The chemical problem at this site is that exposed backbone and nonpolar side chains lie right beside charged residues, so a binder has to satisfy hydrogen bonds and cover greasy surface without stranding a charge. The target is an adhesin from Methanobrevibacter sp., possibly a single domain of it, and the binder is a nanobody (VHH).

Target sequence: MLYIDNDNNITLTRSDNATLELTVKDDGMTYDFSNDLVQFTVKRNTVTETVIFQKTFTAGVILIEPSDTSTLNYTDLVYDVQLIKQGGGVYTVIPPRKFTIAEEVNFNVTG

Starting nanobody: QVQLVESGGGLVQAGGSLRLSCAASGSTSSAVDMGWYRQAPGKQREVVATSADYGYTKYADSVKGRFTISRDNDKNTVDLQMNNLKPEDTADYYCRAHFYTGPGTVEQYWGQGTQVTVSS

Here is the predicted structure of the unmutated complex.
């Protein structure tokens, strides 16, 4: 199960396949980032240098695979999205937000 | 329609200070992220400083310790206090703001720019 709230916080069930879509509008018009490097990066927190996993958007889409989350020890993670233009300019598209892993069996009934 | 208006640019001697201000108008919500970018002649536009929700602040290495970004979410404004200015800070400075309009959808806007010239 994949859930994204209005603040772009993500909840994903461990070991699920997920498709994430990104739409960027620039001054009211859809931005074509097909020639840019757009990276989705997951870390434990905003201060660590260690990347848990990273995906590159293709045609506005990334795929999260079961292996990305199946063995993680931490469930309360963060992510961001950055755009790197041809020629090297770096722009934040989504500043750090929550990335939460729910368990496969969804045992949150104990909470 | 959202519009960003910058102010505070000008000519200043090296070692001096300037304060840039940017206001977003025409939005029904507060910006999620506001920031400053700059572009010197013949160079690519680069990030200077950004301020996002939850206190996430980012600075370019070249300005750390000299520039301070501050944001007022109620007014949808962002300011950049620039101290100890150097000739290499000479550039057009652009305000940028991000708004979320739904899950996975980001809307972003640029200002028209304000010139900063630092003379030696």
């Amino acid at each position: 199960m994949l859930y994204i709230d209005n603040d772009n916080n993500i909840t994903l069930t461990r070991s699920d396949n997920a498709t994430l879509e990104l739409t960027v509008k620039d001054d009211g018009m859809t931005y074509d980032f097909s020639n840019d490097l757009v990276q989705f990066t997951v870390k434990r927190n905003t201060v660590t240098e260690t990347v848990i996993f990273q995906k590159t958007f293709t045609a506005g889409v990334i795929l999260i695979e079961p292996s990305d989350t199946s063995t993680l020890n931490y469930t309360d993670l963060v992510y961001d999205v950055q755009l790197i233009k041809q020629g090297g300019g770096v722009y934040t598209v989504i500043p750090p937000r929550k990335f939460t892993i729910a368990e496969e069996v969804n045992f949150n009934v104990t909470g | 329609q959202v519009q960003l208006v910058e102010s505070g640019g000008g000519l200043v001697q090296a070692g001096g200070s300037l304060r840039l201000s940017c206001a977003a108008s025409g939005s029904t919500s507060s910006a999620v992220d506001m920031g400053w970018y700059r572009q010197a002649p013949g160079k690519q536009r680069e990030v200077v400083a950004t301020s996002a929700d939850y206190g996430y602040t980012k600075y370019a290495d070249s300005v750390k310790g000299r520039f301070t970004i501050s944001r007022d979410n109620d007014k949808n404004t962002v300011d950049l206090q620039m101290n100890n200015l150097k000739p290499e800070d000479t550039a057009d400075y652009y305000c940028r703001a991000h708004f979320y309009t739904g899950p996975g959808t980001v809307e972003q806007y640029w200002g028209q720019g304000t010139q900063v010239t630092v003379s030696s």

Every structure and every effect on binding here is computed rather than measured. Numbering runs sequentially along each chain, not by an antibody scheme.

In the starting model, the binder's CDR3 runs alongside a target strand, with Gly104, Val106 and Gln108 pairing backbone to backbone with the target's Thr23, Lys25 and Asp27. Other parts of CDR3, together with CDR2 and the framework, cover the target's stretch from Tyr91 to Pro96. Each mutant is made from the best design so far, the baseline, and compared with it.

Were the binder to take on p.Tyr100Arg in CDR3, the predicted result would be a loss of binding. The tyrosine lies against the target's Asp7, Asn8 and Ile94, whereas the arginine mutant cannot be placed reliably. The nearby aspartate might seem to invite a positive charge, but a flat ring probably suits this partly nonpolar surface better.

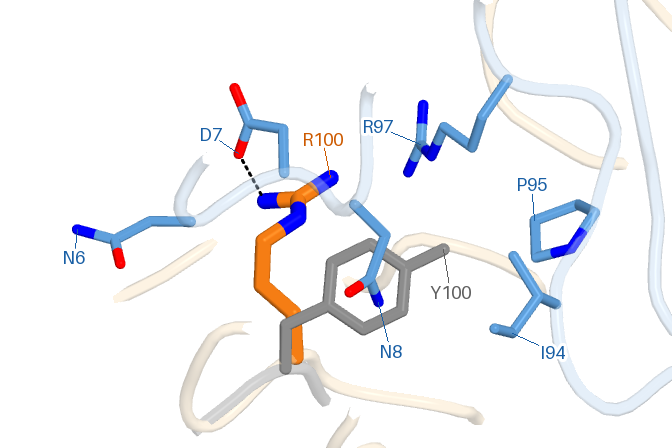
The site of p.Tyr100Arg, with the old side chain in gray, the new one in orange, and target residues including Asp7, Asn8 and Ile94 in blue. Only one of the repeated predictions is pictured each time, with dashes for its possible hydrogen bonds; only those that persist from model to model count as bonds in the text.

The binder is altered by p.Glu107Asp in CDR3. Its predicted grip is thereby tightened, and this mutant becomes the baseline. Both acids rest against the target's Lys25, but the shorter one also hydrogen-bonds to the backbone of target Gly28. Elsewhere, binder Arg96 gains a bond to the backbone of target Thr92 and binder Thr105 reaches Lys25, while binder Arg45 loses its backbone bond to target Tyr91. The gain cannot be pinned on any one of these contacts.

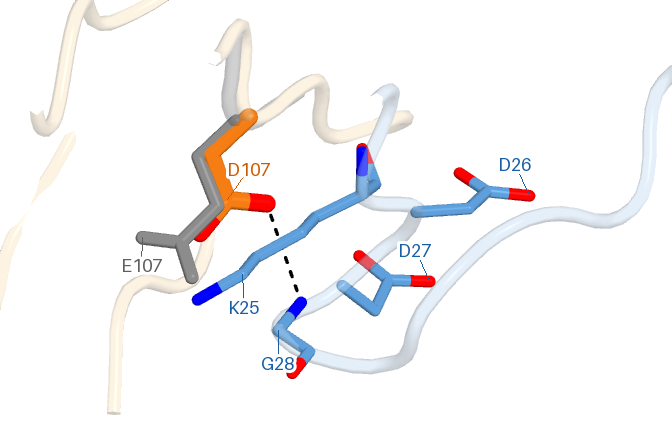
The p.Glu107Asp replacement beside target Lys25, Asp26, Asp27 and Gly28.

Carrying p.Gln108Asp in CDR3, the binder forms a predicted interaction far weaker than that of the baseline. The glutamine pairs with the backbone of target Lys25 and Asp27 and leans on Asp26. No dependable arrangement emerges for the mutant, though repulsion from those target aspartates is a plausible cause.

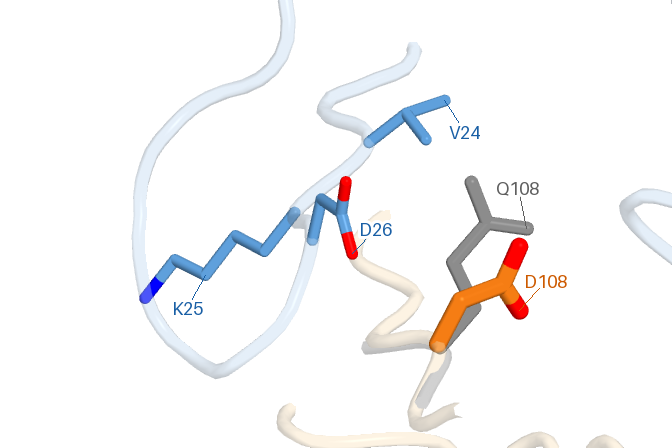
The p.Gln108Asp replacement with target Val24, Lys25 and Asp26.

With p.Tyr109Met in CDR3, the expected result would be a loss of binding. The tyrosine rests on the target's Asp27, and with methionine the docking becomes uncertain. A flexible thioether may be a poor substitute for the ring's broad, rigid face.

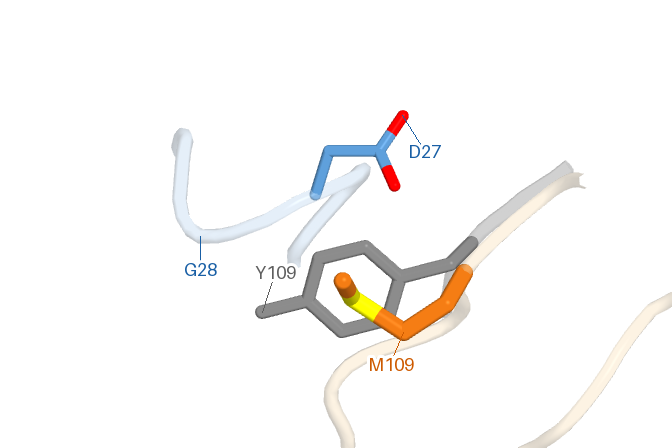
Target Asp27 and Gly28 near p.Tyr109Met.

The binder's CDR3 is altered by p.Val106His, and its modelled grip is greatly loosened. Valine pairs with the backbone of target Thr23 and Lys25 while its side chain sits against Val93 and Ile94. The mutant has no trustworthy placement. Valine is compact and favors strand geometry, so a larger, polar ring probably disturbs both packing and pairing.

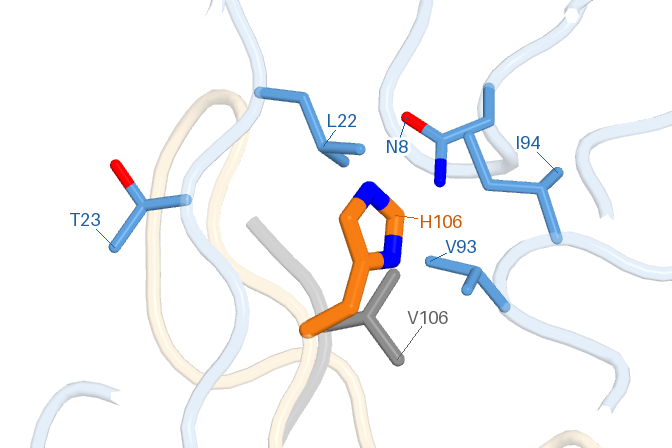
The p.Val106His replacement among target Leu22, Thr23, Val93 and Ile94.

Carrying p.Thr105Asp in CDR3, the binder roughly matches the baseline in predicted binding, so threonine stays. Threonine touches the target's Thr23 and Lys25, whereas aspartate only grazes Thr23. Binder Gln44 and Trp110 gain hydrogen bonds to target Gln86 and Asp27, respectively, and binder Asp107 loses its bond to target Gly28. These shifts may cancel, or may simply matter little.

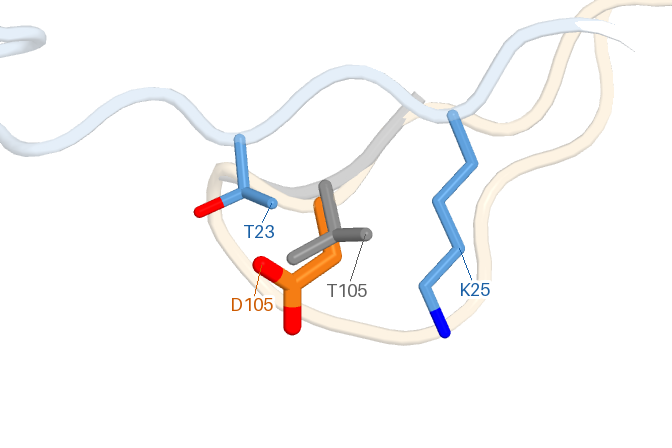
The p.Thr105Asp replacement beside target Thr23 and Lys25.

Were the binder to take on p.Tyr109Asp, binding would be expected to weaken. The ring that lies on target Asp27 is removed, and the model cannot settle on a bound position. Like charges may contribute, but neutral methionine also loses ground here, so the missing ring is the likelier common cause.

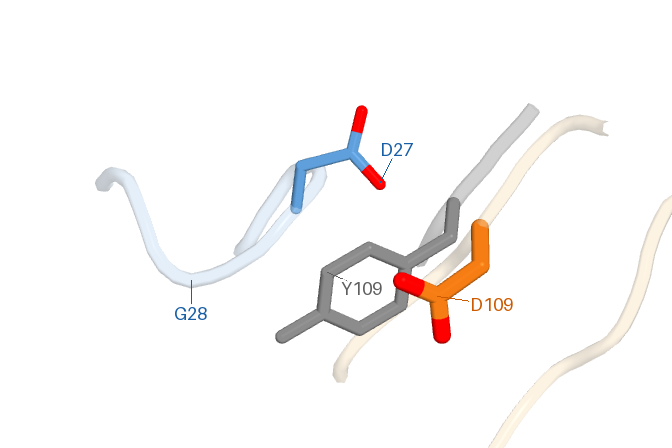
Target Asp27 and Gly28 near p.Tyr109Asp.

The binder is altered by p.Arg96Thr at the base of CDR3. Its computed grip is thereby loosened. Arginine lies against the target's Tyr91 and hydrogen-bonds to the backbone of Thr92. Threonine is probably too short to do the same, although the mutant's structure is too uncertain to confirm that.

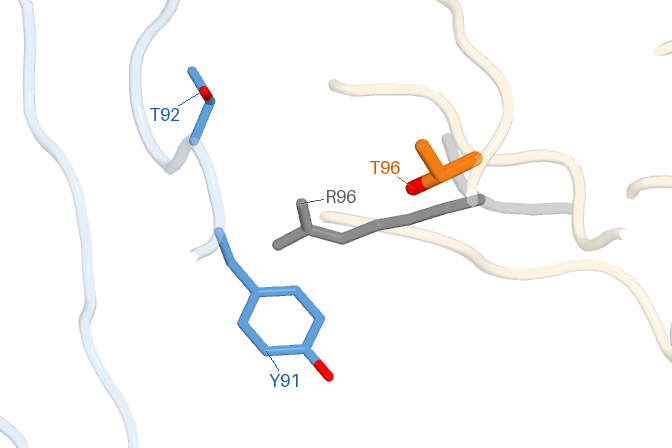
The p.Arg96Thr replacement with target Tyr91 and Thr92.

Carrying p.Asp33Leu in CDR1, the binder forms a stronger predicted interaction, and the replacement joins the baseline. Aspartate scarcely reaches the target's Thr92 and Pro95, while leucine fits against both. A threonine methyl and a proline ring plausibly prefer hydrocarbon to a carboxylate that is costly to dehydrate.

Hydrogen bonds shift as well. Binder His98, Tyr100 and Gln108 gain them to target Val93, Arg97 and Asp26, respectively. Binder Gln44 loses those to target Gly87 and Gly89, and binder Arg96 loses its bond to Thr92.

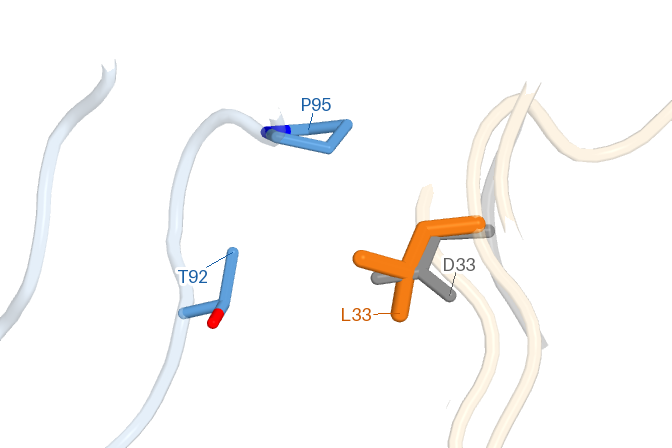
The p.Asp33Leu replacement beside target Thr92 and Pro95.

Were the binder to take on p.Tyr100Phe, the result would be a large predicted improvement, and this mutant is the new baseline. Removing the hydroxyl costs a hydrogen bond to target Arg97, but the ring still contacts Asp7, Asn8 and Arg97 and now adds Ile94. Taken with the arginine mutant, this suggests a preference for a nonpolar ring.

Binder Val32 also comes to rest on target Pro95, and the backbones of binder Gly102 and Trp110 bond to target Asn8 and Asp27, respectively. In exchange, binder Thr105 eases off target Thr23, and binder Asp107 and Gln108 lose their bonds to target Gly28 and Asp26.

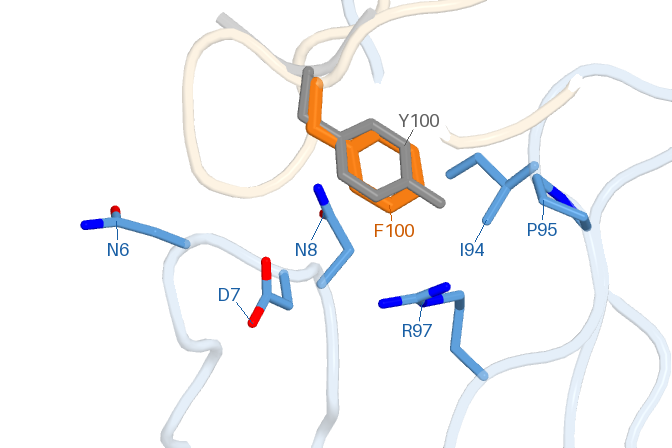
The p.Tyr100Phe replacement among target Asp7, Asn8, Ile94, Pro95 and Arg97.

The updated baseline is altered by p.Gln108Asp. Its predicted grip is loosened, though less sharply than before. This time the backbone pairing with target Lys25 and Asp27 survives, but the contact with Val24 goes. Binder Arg96 loses a salt bridge to target Asp26, and binder His98 and Trp110 lose bonds to target Thr92 and Asp27. New contacts from binder Arg96, Phe100 and Thr105 evidently do not compensate. Both results fit an acid being unwelcome beside an acidic turn.

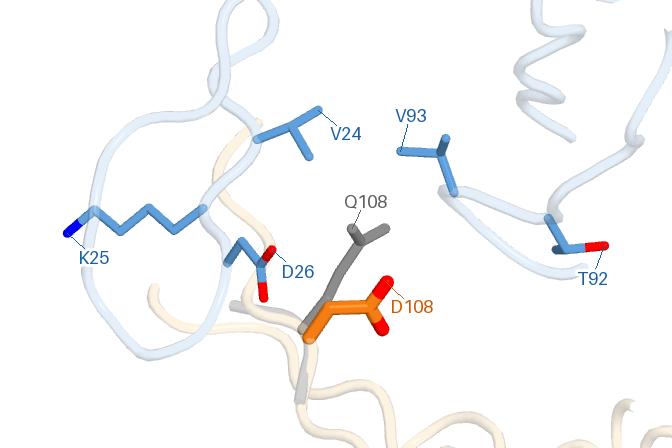
The p.Gln108Asp replacement with target Val24, Lys25, Asp26, Thr92 and Val93.

Carrying p.His98Ile in CDR3, the binder is predicted to bind more strongly than the baseline, and the replacement is kept. Histidine hydrogen-bonds to the backbone of target Thr92 and Val93 and presses against Val93, whereas isoleucine only brushes them, so its own contacts do not explain the gain.

The benefit may come from its neighbors settling. Binder Arg96 trades its salt bridge with target Asp26 for contact with Tyr91 and a bond to the Thr92 backbone, and binder Phe100 reaches target Pro95. Meanwhile, binder Gln108 leaves target Val24, and binder Trp110 loses its bond to target Asp27.

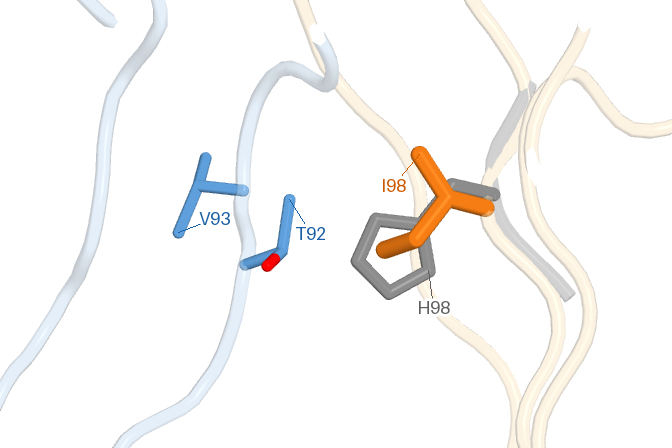
Target Thr92 and Val93 beside p.His98Ile.

Were the binder to revert through p.Asp107Glu, predicted binding would be essentially unchanged, so aspartate stays. Either acid lies against target Lys25. The earlier advantage of aspartate seems to depend on its surroundings, and its bond to target Gly28 is already absent from this baseline.

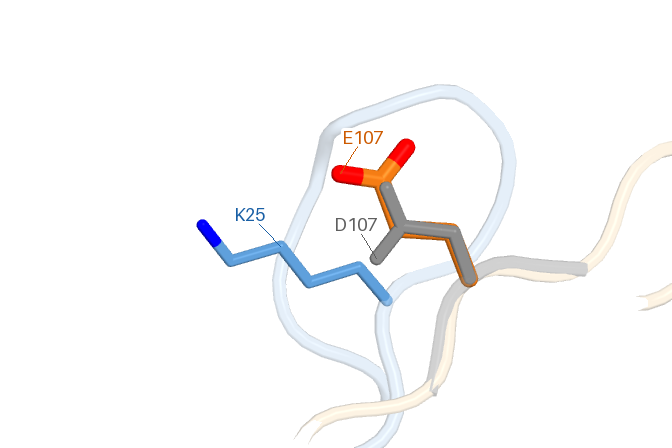
The p.Asp107Glu replacement beside target Lys25.

The binder is altered by p.Ala52Trp in CDR2, and its modelled grip is much loosened. Alanine sits against target Pro95. Tryptophan covers both Pro95 and Pro96, but binder Tyr56 loses its hold on target Thr46 and Pro96. The bulky indole appears to win its extra contact by crowding out a useful neighbor.

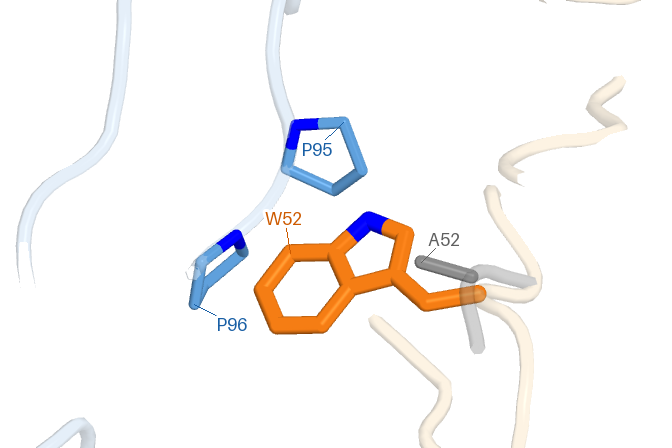
The p.Ala52Trp replacement with target Pro95 and Pro96.

Carrying p.Pro103Val in CDR3, the binder forms a predicted interaction about equal to that of the baseline, which stands. Both side chains touch target Ile4, suggesting that a small nonpolar group suffices without proline's rigidity. Binder Asp107 regains its bond to target Gly28 with no evident benefit.

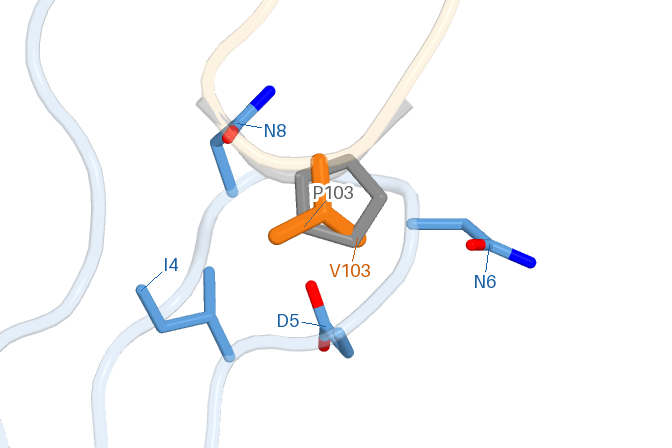
The p.Pro103Val replacement near target Ile4, Asp5, Asn6 and Asn8.

With p.Thr105Ile, the expected result would be no real change in binding, and the replacement is not kept. Threonine now only skims target Thr23, and isoleucine does little more with Thr23 and Lys25. Since an acid is also tolerated here, this side chain probably contributes little.

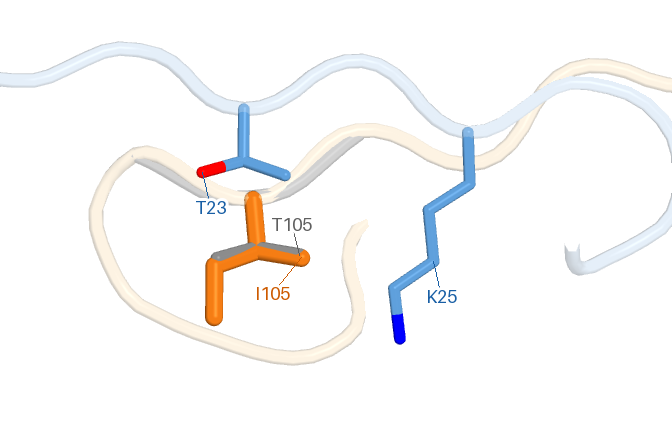
Target Thr23 and Lys25 beside p.Thr105Ile.

The binder is altered by p.Asp107Ser. Its computed grip stays about as it was, and aspartate is retained. Serine has only a glancing contact with target Lys25, where aspartate rests against it, so a negative charge near that lysine seems dispensable in this baseline.

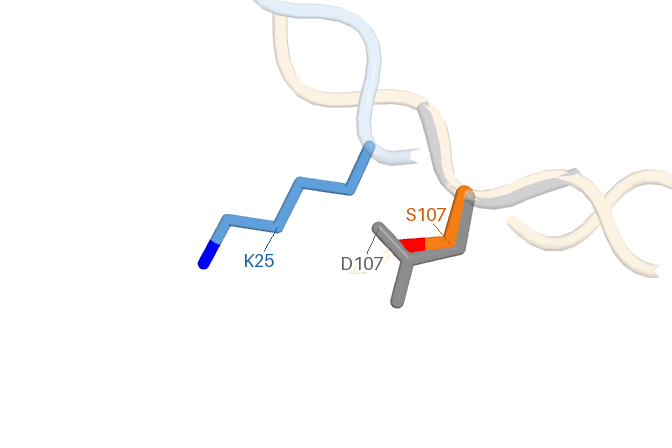
The p.Asp107Ser replacement with target Lys25.

Carrying p.Tyr54Phe in CDR2, the binder is about level with the baseline in predicted binding, so tyrosine stays. Its hydrogen bond to target Asp7 disappears in the mutant, leaving a ring that just grazes target Arg97. That bond may be worth little because water can satisfy the same groups.

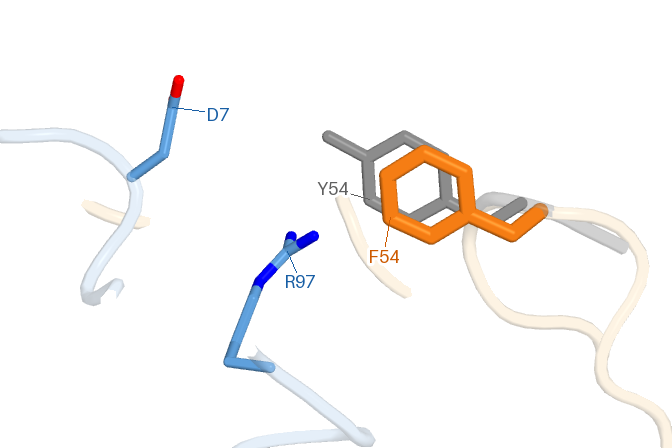
The p.Tyr54Phe replacement near target Asp7 and Arg97.

Were the binder to take on p.Gly104Leu in CDR3, predicted binding would hardly change, and glycine remains. Both residues make backbone hydrogen bonds with target Asn8 and Thr23. Leucine adds contact with target Ile4, Leu20 and Glu21, and binder Val106 reaches target Val24. There is evidently room for a side chain, but the contacts do not explain why filling it brings no gain.

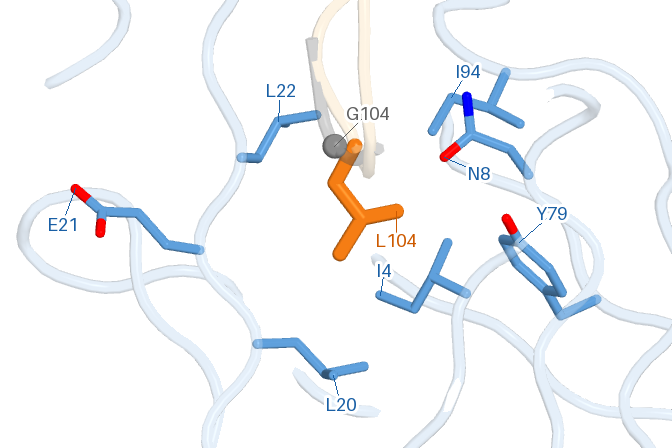
The p.Gly104Leu replacement among target Ile4, Asn8, Leu20, Glu21 and Leu22.

The best design overall carries p.Asp33Leu, p.His98Ile, p.Tyr100Phe and p.Glu107Asp. It is predicted to bind far better than the starting nanobody, and its interface is modelled with confidence.

Final sequence: QVQLVESGGGLVQAGGSLRLSCAASGSTSSAVLMGWYRQAPGKQREVVATSADYGYTKYADSVKGRFTISRDNDKNTVDLQMNNLKPEDTADYYCRAIFFTGPGTVDQYWGQGTQVTVSS

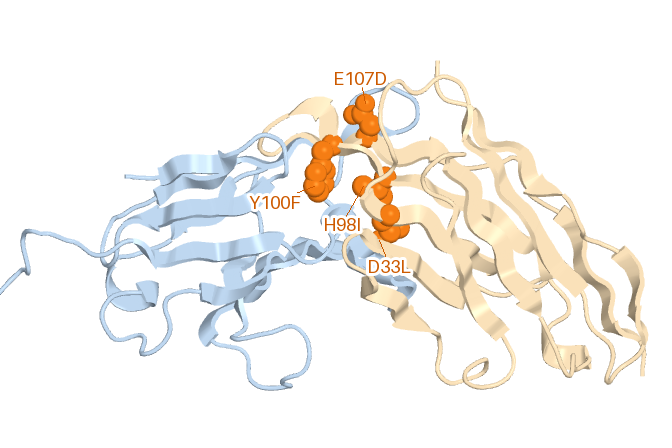
The whole final complex, with the target in pale blue, the binder in pale orange, and side chains that differ from the start as orange spheres.

For this target, the predictions favor a CDR3 that pairs through binder positions 104, 106 and 108 with the backbone of target Thr23, Lys25 and Asp27, combined with nonpolar cover for the target's Thr92 to Pro96 stretch. On the binder, that means phenylalanine at 100, leucine at 33, isoleucine at 98 and a compact valine at 106. Position 52 does better small, leaving room for Tyr56. Around this core, the models prefer a long arginine at 96, a neutral glutamine at 108 and an aromatic tyrosine at 109.

Binder positions 54, 103, 104 and 105 tolerate the replacements tried, as does 107 once the other changes are in place. The predictions disfavor acids at 108 or 109 beside the target's Asp26 and Asp27, bulky rings at 52 or 106, arginine at 100, a short side chain at 96 and loss of the ring at 109. Throughout, they favor a side chain that fits its surroundings over one that merely adds contacts.